# Designing a minibinder for a molybdopterin-dependent oxidoreductase

The target is a molybdopterin-dependent oxidoreductase, or possibly one domain of it.

Target sequence: MTDLETHEVPASVSTDDWRLQITGAVERPRQYTEGEIRESRLETFTQDFECVEGWVATGLDWKGVRVGTLLDEADPVDEGYGLVRSMDEGYACSFRLDRLRDAVVALEVDGEALPVEHGGPARLVPTDDGRDCWESVKWVTEIQISEEEPTKDDTASDIALSRID

Starting binder sequence: SLSSEQIDQMLLEEMRSLNEQIKAALRAGDFDRTAELSIQFKYVLIEARDRGMNTSEFDDLDEVANTFIANAPKY

Predicted starting complex, target first:
């Protein structure tokens, strides 16, 4: 049995009452329902998705909200970082704010709502050339803004090491 | 042929070895390798549990493995 053909959905993932929070070093913290995000200006774009072990799903049509659009409403610090947190509490990725602004919180792929096993209801889709596929955070629930780079116990690697080191 | 006790000891040593390898992969930022090792660990863990071994030493590693398997960038 190939080790990467299965999709696990953590028990902590719930699609019924999903919210996206913008928190931290912002003047106006925000909380959005899926409906509120769909009322904003959604963008569509085509981008390949590199899977683990280098497999590439080509030509995926993503639809979602540009993170910069949401951040503009929250009025964040001028320079800083964003920690993008999953409903799976063990998983979070840190981004420089300028990179994060260009990323998309995708609600749909190929004209359909994202399946939960693929990160639905909302998945982060970085768009820059330096992107890493592990940065495409599934089940996004919070974007926490800070002036300083997130530190130990905040990101996936550090959380894991603190538990098993 | 191996005794039941020898098999249990081999599985225990493999899980401890995987723990060290996963820590090394995490420190290197190698999440592809972390996920691969996590899957290997799950197979060994399943065998150990099927044999009735006490696997509580690995509960934290199991949670880490679940995280990297669930969040692996798949499509």
């Amino acid at each position: 049995m190939t080790d990467l053909e299965t999709h696990e959905v953590p028990a902590s993932v719930s699609t019924d009452d999903w919210r996206l929070q913008i928190t931290g070093a912002v003047e106006r913290p925000r909380q959005y329902t899926e409906g509120e995000i769909r009322e904003s200006r959604l963008e569509t774009f085509t981008q390949d998705f590199e899977c683990v072990e280098g497999w590439v799903a080509t030509g995926l049509d993503w639809k979602g909200v540009r993170v910069g659009t949401l951040l503009d409403e929250a009025d964040p610090v001028d320079e800083g970082y964003g920690l993008v947190r999953s409903m799976d509490e063990g998983y979070a990725c840190s981004f420089r704010l300028d990179r994060l602004r260009d990323a998309v919180v995708a609600l749909e792929v190929d004209g359909e709502a994202l399946p939960v096993e693929h990160g639905g209801p909302a998945r982060l889709v970085p768009t820059d050339d330096g992107r890493d596929c592990w940065e495409s955070v599934k089940w996004v629930t919070e974007i926490q803004i800070s002036e300083e780079e997130p530190t130990k116990d905040d990101t996936a690697s550090d959380i894991a090491l603190s538990r098993i080191d | 042929s191996l005794s039941s006790e020898q098999i249990d000891q081999m599985l225990l040593e493999e899980m401890r070895s995987l723990n060290e390898q996963i820590k090394a992969a995490l420190r290197a930022g190698d999440f592809d390798r972390t996920a691969e090792l996590s899957i290997q660990f799950k197979y060994v863990l399943i065998e150990a549990r099927d044999r009735g071994m006490n696997t509580s030493e690995f509960d934290d590693l199991d949670e880490v493995a679940n995280t990297f398997i669930a969040n692996a960038p798949k499509y």

Nothing here has been measured in an assay: all structures and effects on binding are a model's predictions.

## Trial 1: Y43G

Problem: The starting binder is the first baseline, meaning the best design so far. How does Y43G, in its helix 2, change affinity for the target?

Solution: Predicted affinity stays about the same. Neither tyrosine nor glycine keeps a steady contact with the target, which may be why the ring is dispensable. The baseline keeps Y43.

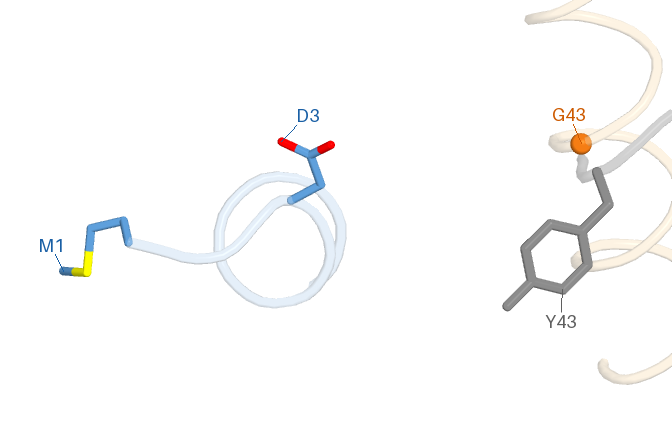
Y43G is shown with the old side chain in gray, the new residue in orange, and target M1 and D3 in blue. Only one of the repeated predictions is pictured each time, with dashes for its possible hydrogen bonds; the description keeps to bonds found in a majority of the models.

## Trial 2: D60E+T67N

Problem: What does D60E+T67N, in helix 3, do to binding?

Solution: It is predicted to impair binding. The longer E60 forms a salt bridge with target R163, which D60 only grazes. N67 gains a hydrogen bond to target D88 but loses threonine's packing against target Y91, and binder Y75 leaves target H118. The new polar contacts may not repay the lost packing. Neither substitution is kept.

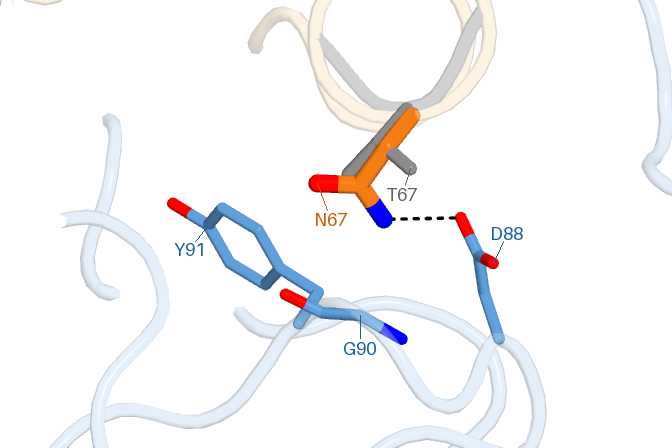
T67N with target D88, G90 and Y91.

## Trial 3: A35K+V64S

Problem: If you try A35K+V64S, in helices 2 and 3, what outcome do you anticipate?

Solution: A decline in predicted binding. K35 retains alanine's contact with target W134 and adds a salt bridge to target E53. However, V64 rests against target A160, R163 and I164, while the small, polar S64 scarcely reaches that patch. Lost nonpolar contact is a plausible cause, though the substitutions are not tested separately. The baseline stands.

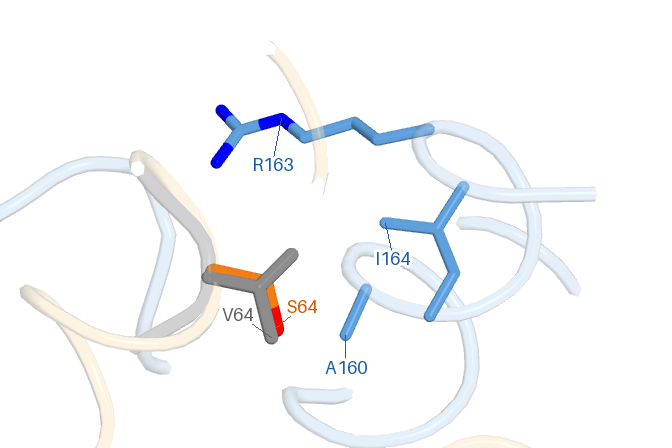
V64S with target A160, R163 and I164.

## Trial 4: L26I+E63Q

Problem: What impact does L26I+E63Q have on binding strength?

Solution: Computed binding strength is essentially unaffected. In helix 1, I26 stays against target S157 and L161, but lacks leucine's contact with A160 and backbone hydrogen bond to S157. In helix 3, Q63 replaces a salt bridge to target R163 with simple packing. Similarly sized side chains seem to preserve enough of the fit. The pair is not carried forward.

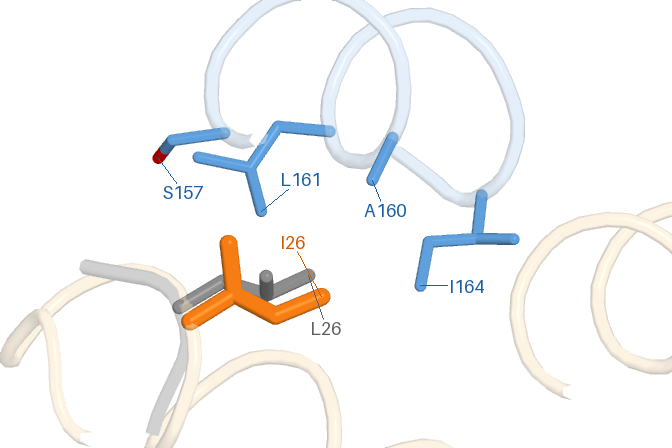
L26I with target S157, A160, L161 and I164.

## Trial 5: P73V+K74I

Problem: What happens to affinity when P73V+K74I enters the binder's C-terminal loop?

Solution: Predicted affinity falls. P73 nestles among target F49, V52, C133 and W134, with a hydrogen bond between its backbone and that of V52. V73 only brushes target C51 and V52. I74 trades lysine's contact with target H7 for a backbone hydrogen bond to target K138. Binder D32, A35 and F68 all lose target W134, suggesting that the disturbance spreads beyond the loop. Both substitutions are dropped.

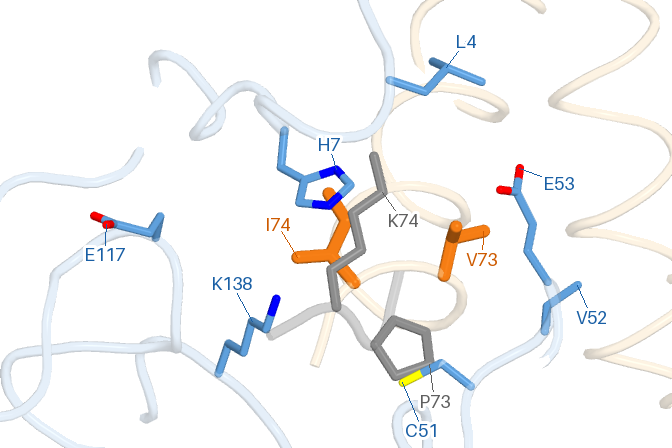
P73V+K74I with target residues including H7, C51, V52 and K138.

## Trial 6: E36M

Problem: How does E36M, in helix 2, change affinity?

Solution: The model leaves it roughly unchanged. Neither the charged glutamate nor the nonpolar methionine engages the target consistently, so the added hydrophobic surface apparently finds no partner. E36 stays.

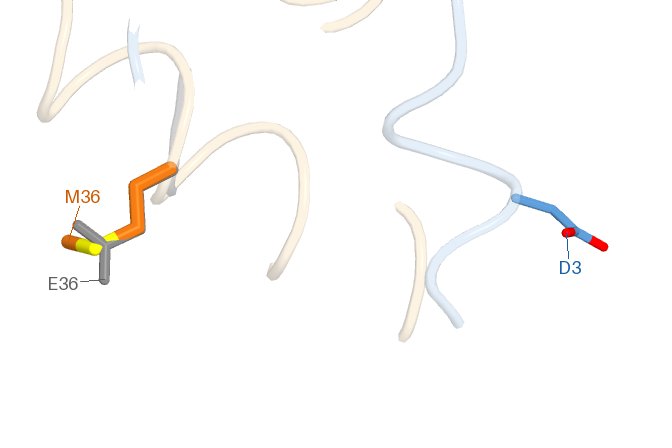
E36M with target D3.

## Trial 7: N19K

Problem: What does N19K, in helix 1, do to binding?

Solution: It is predicted to enhance binding. N19 hardly reaches target I164, whereas K19 lies against it. Lysine carries a long hydrocarbon chain below its charge, which probably suits the nonpolar isoleucine. Although binder Y75 loses its packing against target H118, N19K joins the baseline.

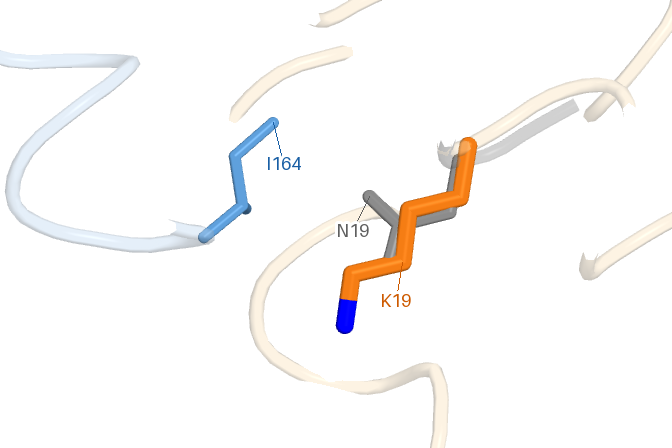
N19K with target I164.

## Trial 8: R27I+F31V

Problem: What would you anticipate for binding if you tried R27I+F31V?

Solution: A predicted decline. In helix 1, I27 touches target L161 as arginine does, though binder K23 loses that contact. In helix 2, F31 spans target W134, A156 and S157, while V31 reaches only W134. Valine may be too short to bridge these residues, but R27I could also contribute. The baseline is unchanged.

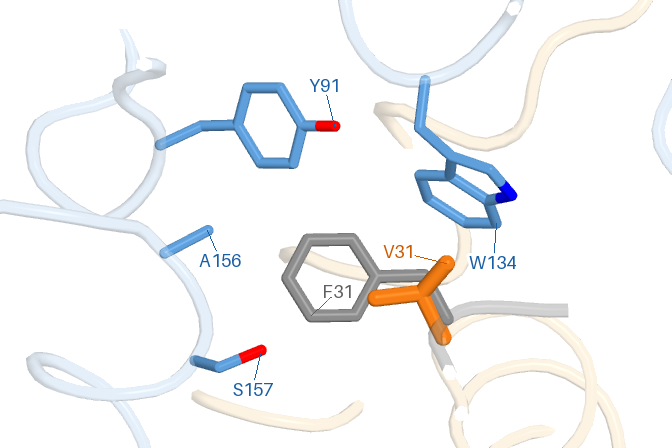
F31V with target Y91, W134, A156 and S157.

## Trial 9: F68L

Problem: Can you identify the impact of F68L, in helix 3, on binding strength?

Solution: Predicted binding strength decreases sharply. F68 fits against target W134 and A156, but L68 makes only glancing contact with W134. Binder A70 also loses target W139. Since leucine is hydrophobic too, the site seems to need the reach and flat face of the aromatic ring. F68 stays.

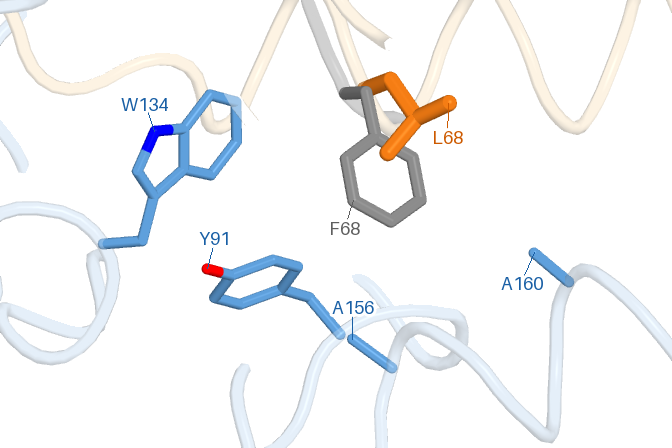
F68L with target Y91, W134, A156 and A160.

## Trial 10: L61A+V64G

Problem: What happens to affinity when L61A+V64G is introduced into helix 3?

Solution: Modelled affinity falls steeply. L61 covers target I164, and V64 covers target A160, R163 and I164; their smaller replacements merely skim this helix. A new contact between binder I22 and target I164 does not make up the difference. The pair probably hollows out the interface, and glycine may also destabilize the binder's helix. Neither is kept.

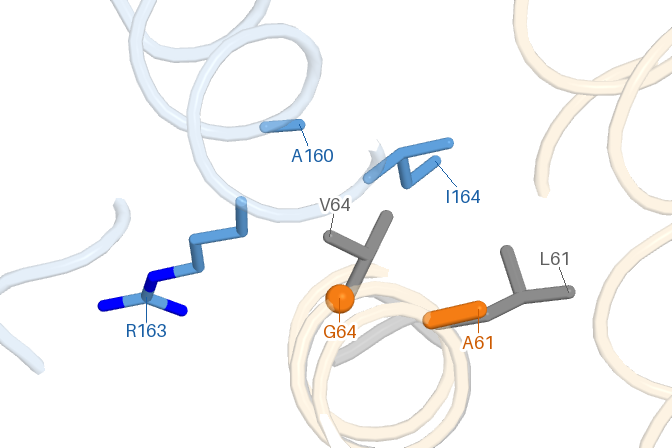
L61A+V64G with target A160, R163 and I164.

## Trial 11: F31Y+Y75F

Problem: How does F31Y+Y75F change affinity for the target?

Solution: It is predicted to raise it. In helix 2, Y31 keeps phenylalanine's contacts with target W134, A156 and S157, adds target Y91, and hydrogen bonds to both the backbone and side chain of S157.

At the C-terminus, F75 gives up hydrogen bonds to target D110 and H118, and binder K74 loses one to target R123. In exchange, the ring's packing shifts from target A57, L60 and V109 to F49, L60, W62, V109 and H118. A hydroxyl thus appears beside a polar partner and disappears from a largely nonpolar pocket. Either change could explain the gain, and both enter the baseline.

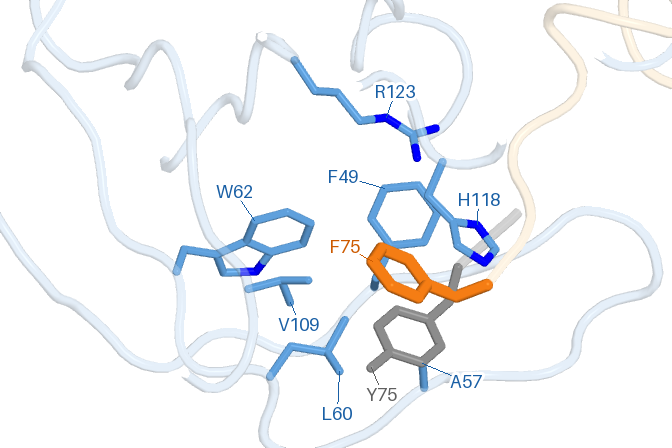
Y75F with target F49, A57, L60, W62, V109, H118 and R123.

## Trial 12: I46N+P73L

Problem: What does I46N+P73L do to binding?

Solution: It severely impairs predicted binding. Position 46, in helix 2, has no lasting target contact with either residue. In the loop, L73 touches target V52 and E53 but loses proline's backbone hydrogen bond and its packing against target F49, C133 and W134. Binder D32, A35 and F68 again lose target W134. This repetition points toward the proline, although N46 might also disturb the binder's fold. The pair is discarded.

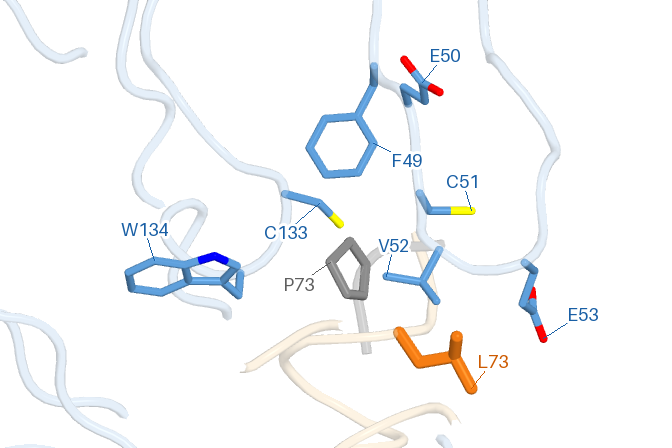
P73L with target residues including F49, V52, E53, C133 and W134.

## Trial 13: D32E+P73A

Problem: If you try D32E+P73A, what outcome do you expect?

Solution: A decline in computed binding. In helix 2, E32 touches target V52 and lacks aspartate's hydrogen bond to target W134. Of proline's contacts, A73 keeps only the packing against V52. Binder A35 and F68 lose W134 as well, and new contacts elsewhere do not compensate. Proline's rigid ring may set the loop's shape and help seat the helices, though it is never replaced alone. The baseline stands.

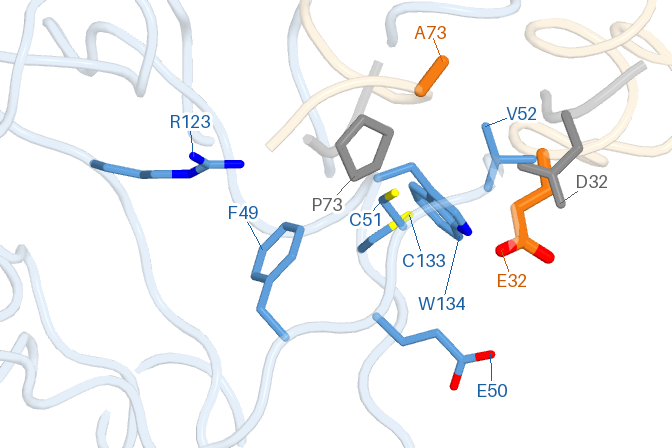
D32E+P73A with target residues including F49, V52, C133 and W134.

## Trial 14: K23V+A35H

Problem: What is the impact of K23V+A35H on binding strength?

Solution: Predicted binding strength increases. In helix 1, V23 remains against target I164 and D165, but loses lysine's salt bridge to D165 and contact with L161. In helix 2, H35 reaches target V52 as well as the W134 that alanine touches. The larger ring may fill spare room there; the contacts show no obvious benefit from valine. Neither can be credited alone, and both join the baseline.

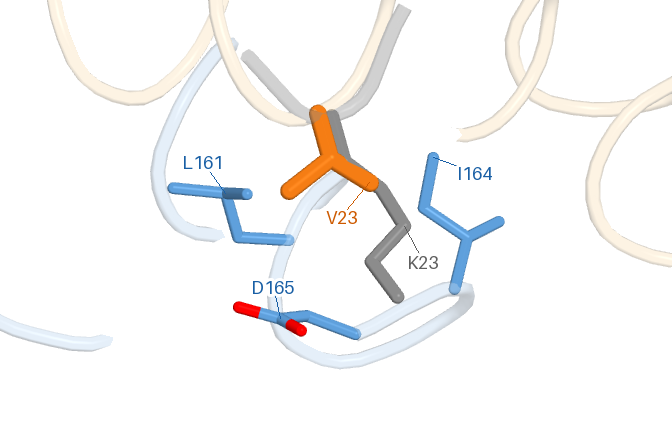
K23V with target L161, I164 and D165.

## Trial 15: K42P+F68A

Problem: What happens to affinity when the binder receives K42P+F68A?

Solution: Predicted affinity falls greatly. In helix 2, P42 nearly loses lysine's contact with target L4, and proline tends to disrupt helices. In helix 3, A68 loses target A156 and scarcely meets W134. Binder Y31 also loses target Y91, A156 and its hydrogen bond to the S157 backbone. Given the F68L result, removing the ring probably explains much of the drop. Both are rejected.

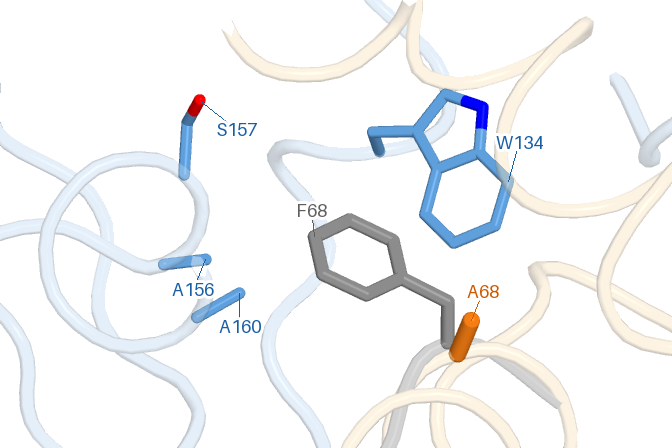
F68A with target W134, A156, S157 and A160.

## Trial 16: K42T

Problem: How does K42T, in helix 2, change affinity?

Solution: It is expected to change little. Threonine rests against target L4 as lysine does, so this contact appears to need neither length nor charge. Binder F75 loses target A57 with no evident cost. The baseline keeps K42.

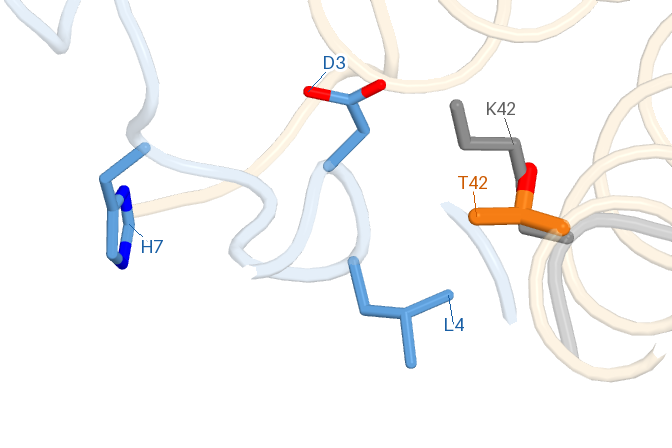
K42T with target D3, L4 and H7.

## Trial 17: L26S

Problem: What does L26S, in helix 1, do to binding?

Solution: It strongly impairs modelled binding. L26 lies across target S157, A160 and L161, whereas S26 only grazes S157 and L161. Binder Y31 and F68 both lose target A156, and Y31 also loses target Y91. With isoleucine tolerated earlier, this position seems to need nonpolar bulk, perhaps also to support those two rings. L26 stays.

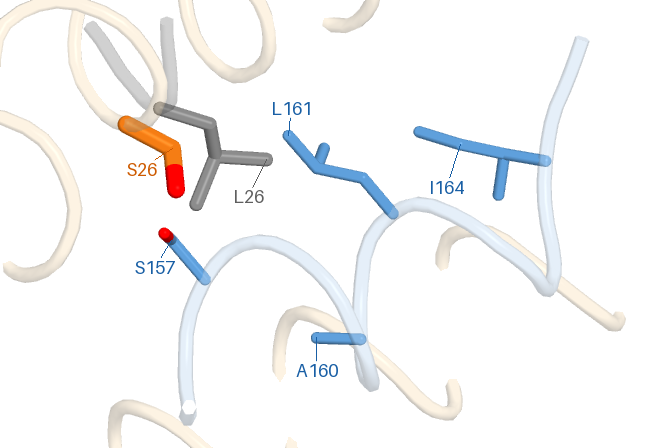
L26S with target S157, A160, L161 and I164.

## Trial 18: F75L

Problem: What outcome for binding would you anticipate from F75L, at the C-terminus?

Solution: Essentially no predicted change. L75 keeps target L60, W62 and H118, and exchanges target A57 and V109 for F49. Nearby, binder A72 gains target V52, and binder K74 forms a backbone hydrogen bond to target R123. This pocket appears to accept a hydrophobic side chain without a ring. The baseline keeps F75.

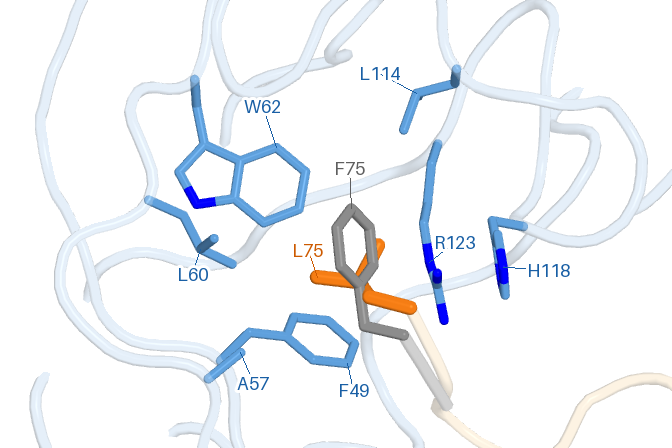
F75L with target residues including F49, A57, L60, W62 and H118.

## The final design: N19K+K23V+F31Y+A35H+Y75F

The best design carries the substitutions from trials 7, 11 and 14. It is predicted to be far better than the starting binder, and its interface is modelled with confidence.

Final binder sequence: SLSSEQIDQMLLEEMRSLKEQIVAALRAGDYDRTHELSIQFKYVLIEARDRGMNTSEFDDLDEVANTFIANAPKF

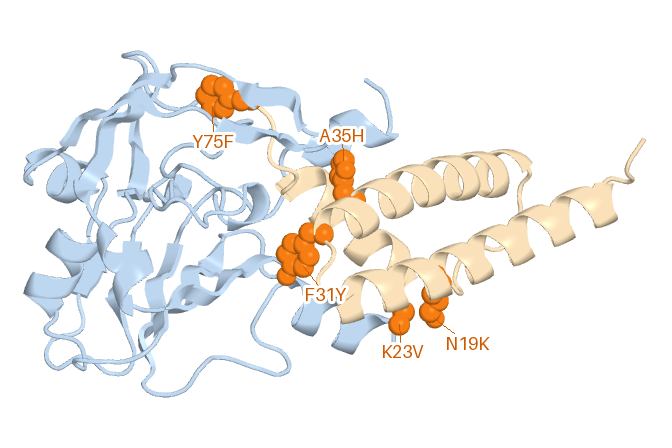
The final complex, with the target in pale blue, the binder in pale orange and side chains that differ from the start as orange spheres.

## What this target wants from a binder

Around target W134, the predictions favor a close fit of rings. Binder F68 has the clearest support, since even leucine falls well short. P73 also appears important: every pair that replaces it fares worse and pulls other binder residues off W134. Y31, which hydrogen bonds to target S157, and H35, which spans target V52 and W134, each belong to a favorable pair.

Along the target helix from A156 to I164, the predictions favor nonpolar bulk: leucine or isoleucine at binder position 26, L61 and V64 on the evidence of paired substitutions, and a side chain such as lysine at 19 that reaches target I164. At binder position 75, phenylalanine and leucine serve about equally.

The changes to avoid are shrinking F68, replacing P73, and putting small residues at 26, 61 or 64. Added salt bridges do not rescue the designs that lose packing here, and the single substitutions at peripheral binder positions 36, 42 and 43 make little predicted difference.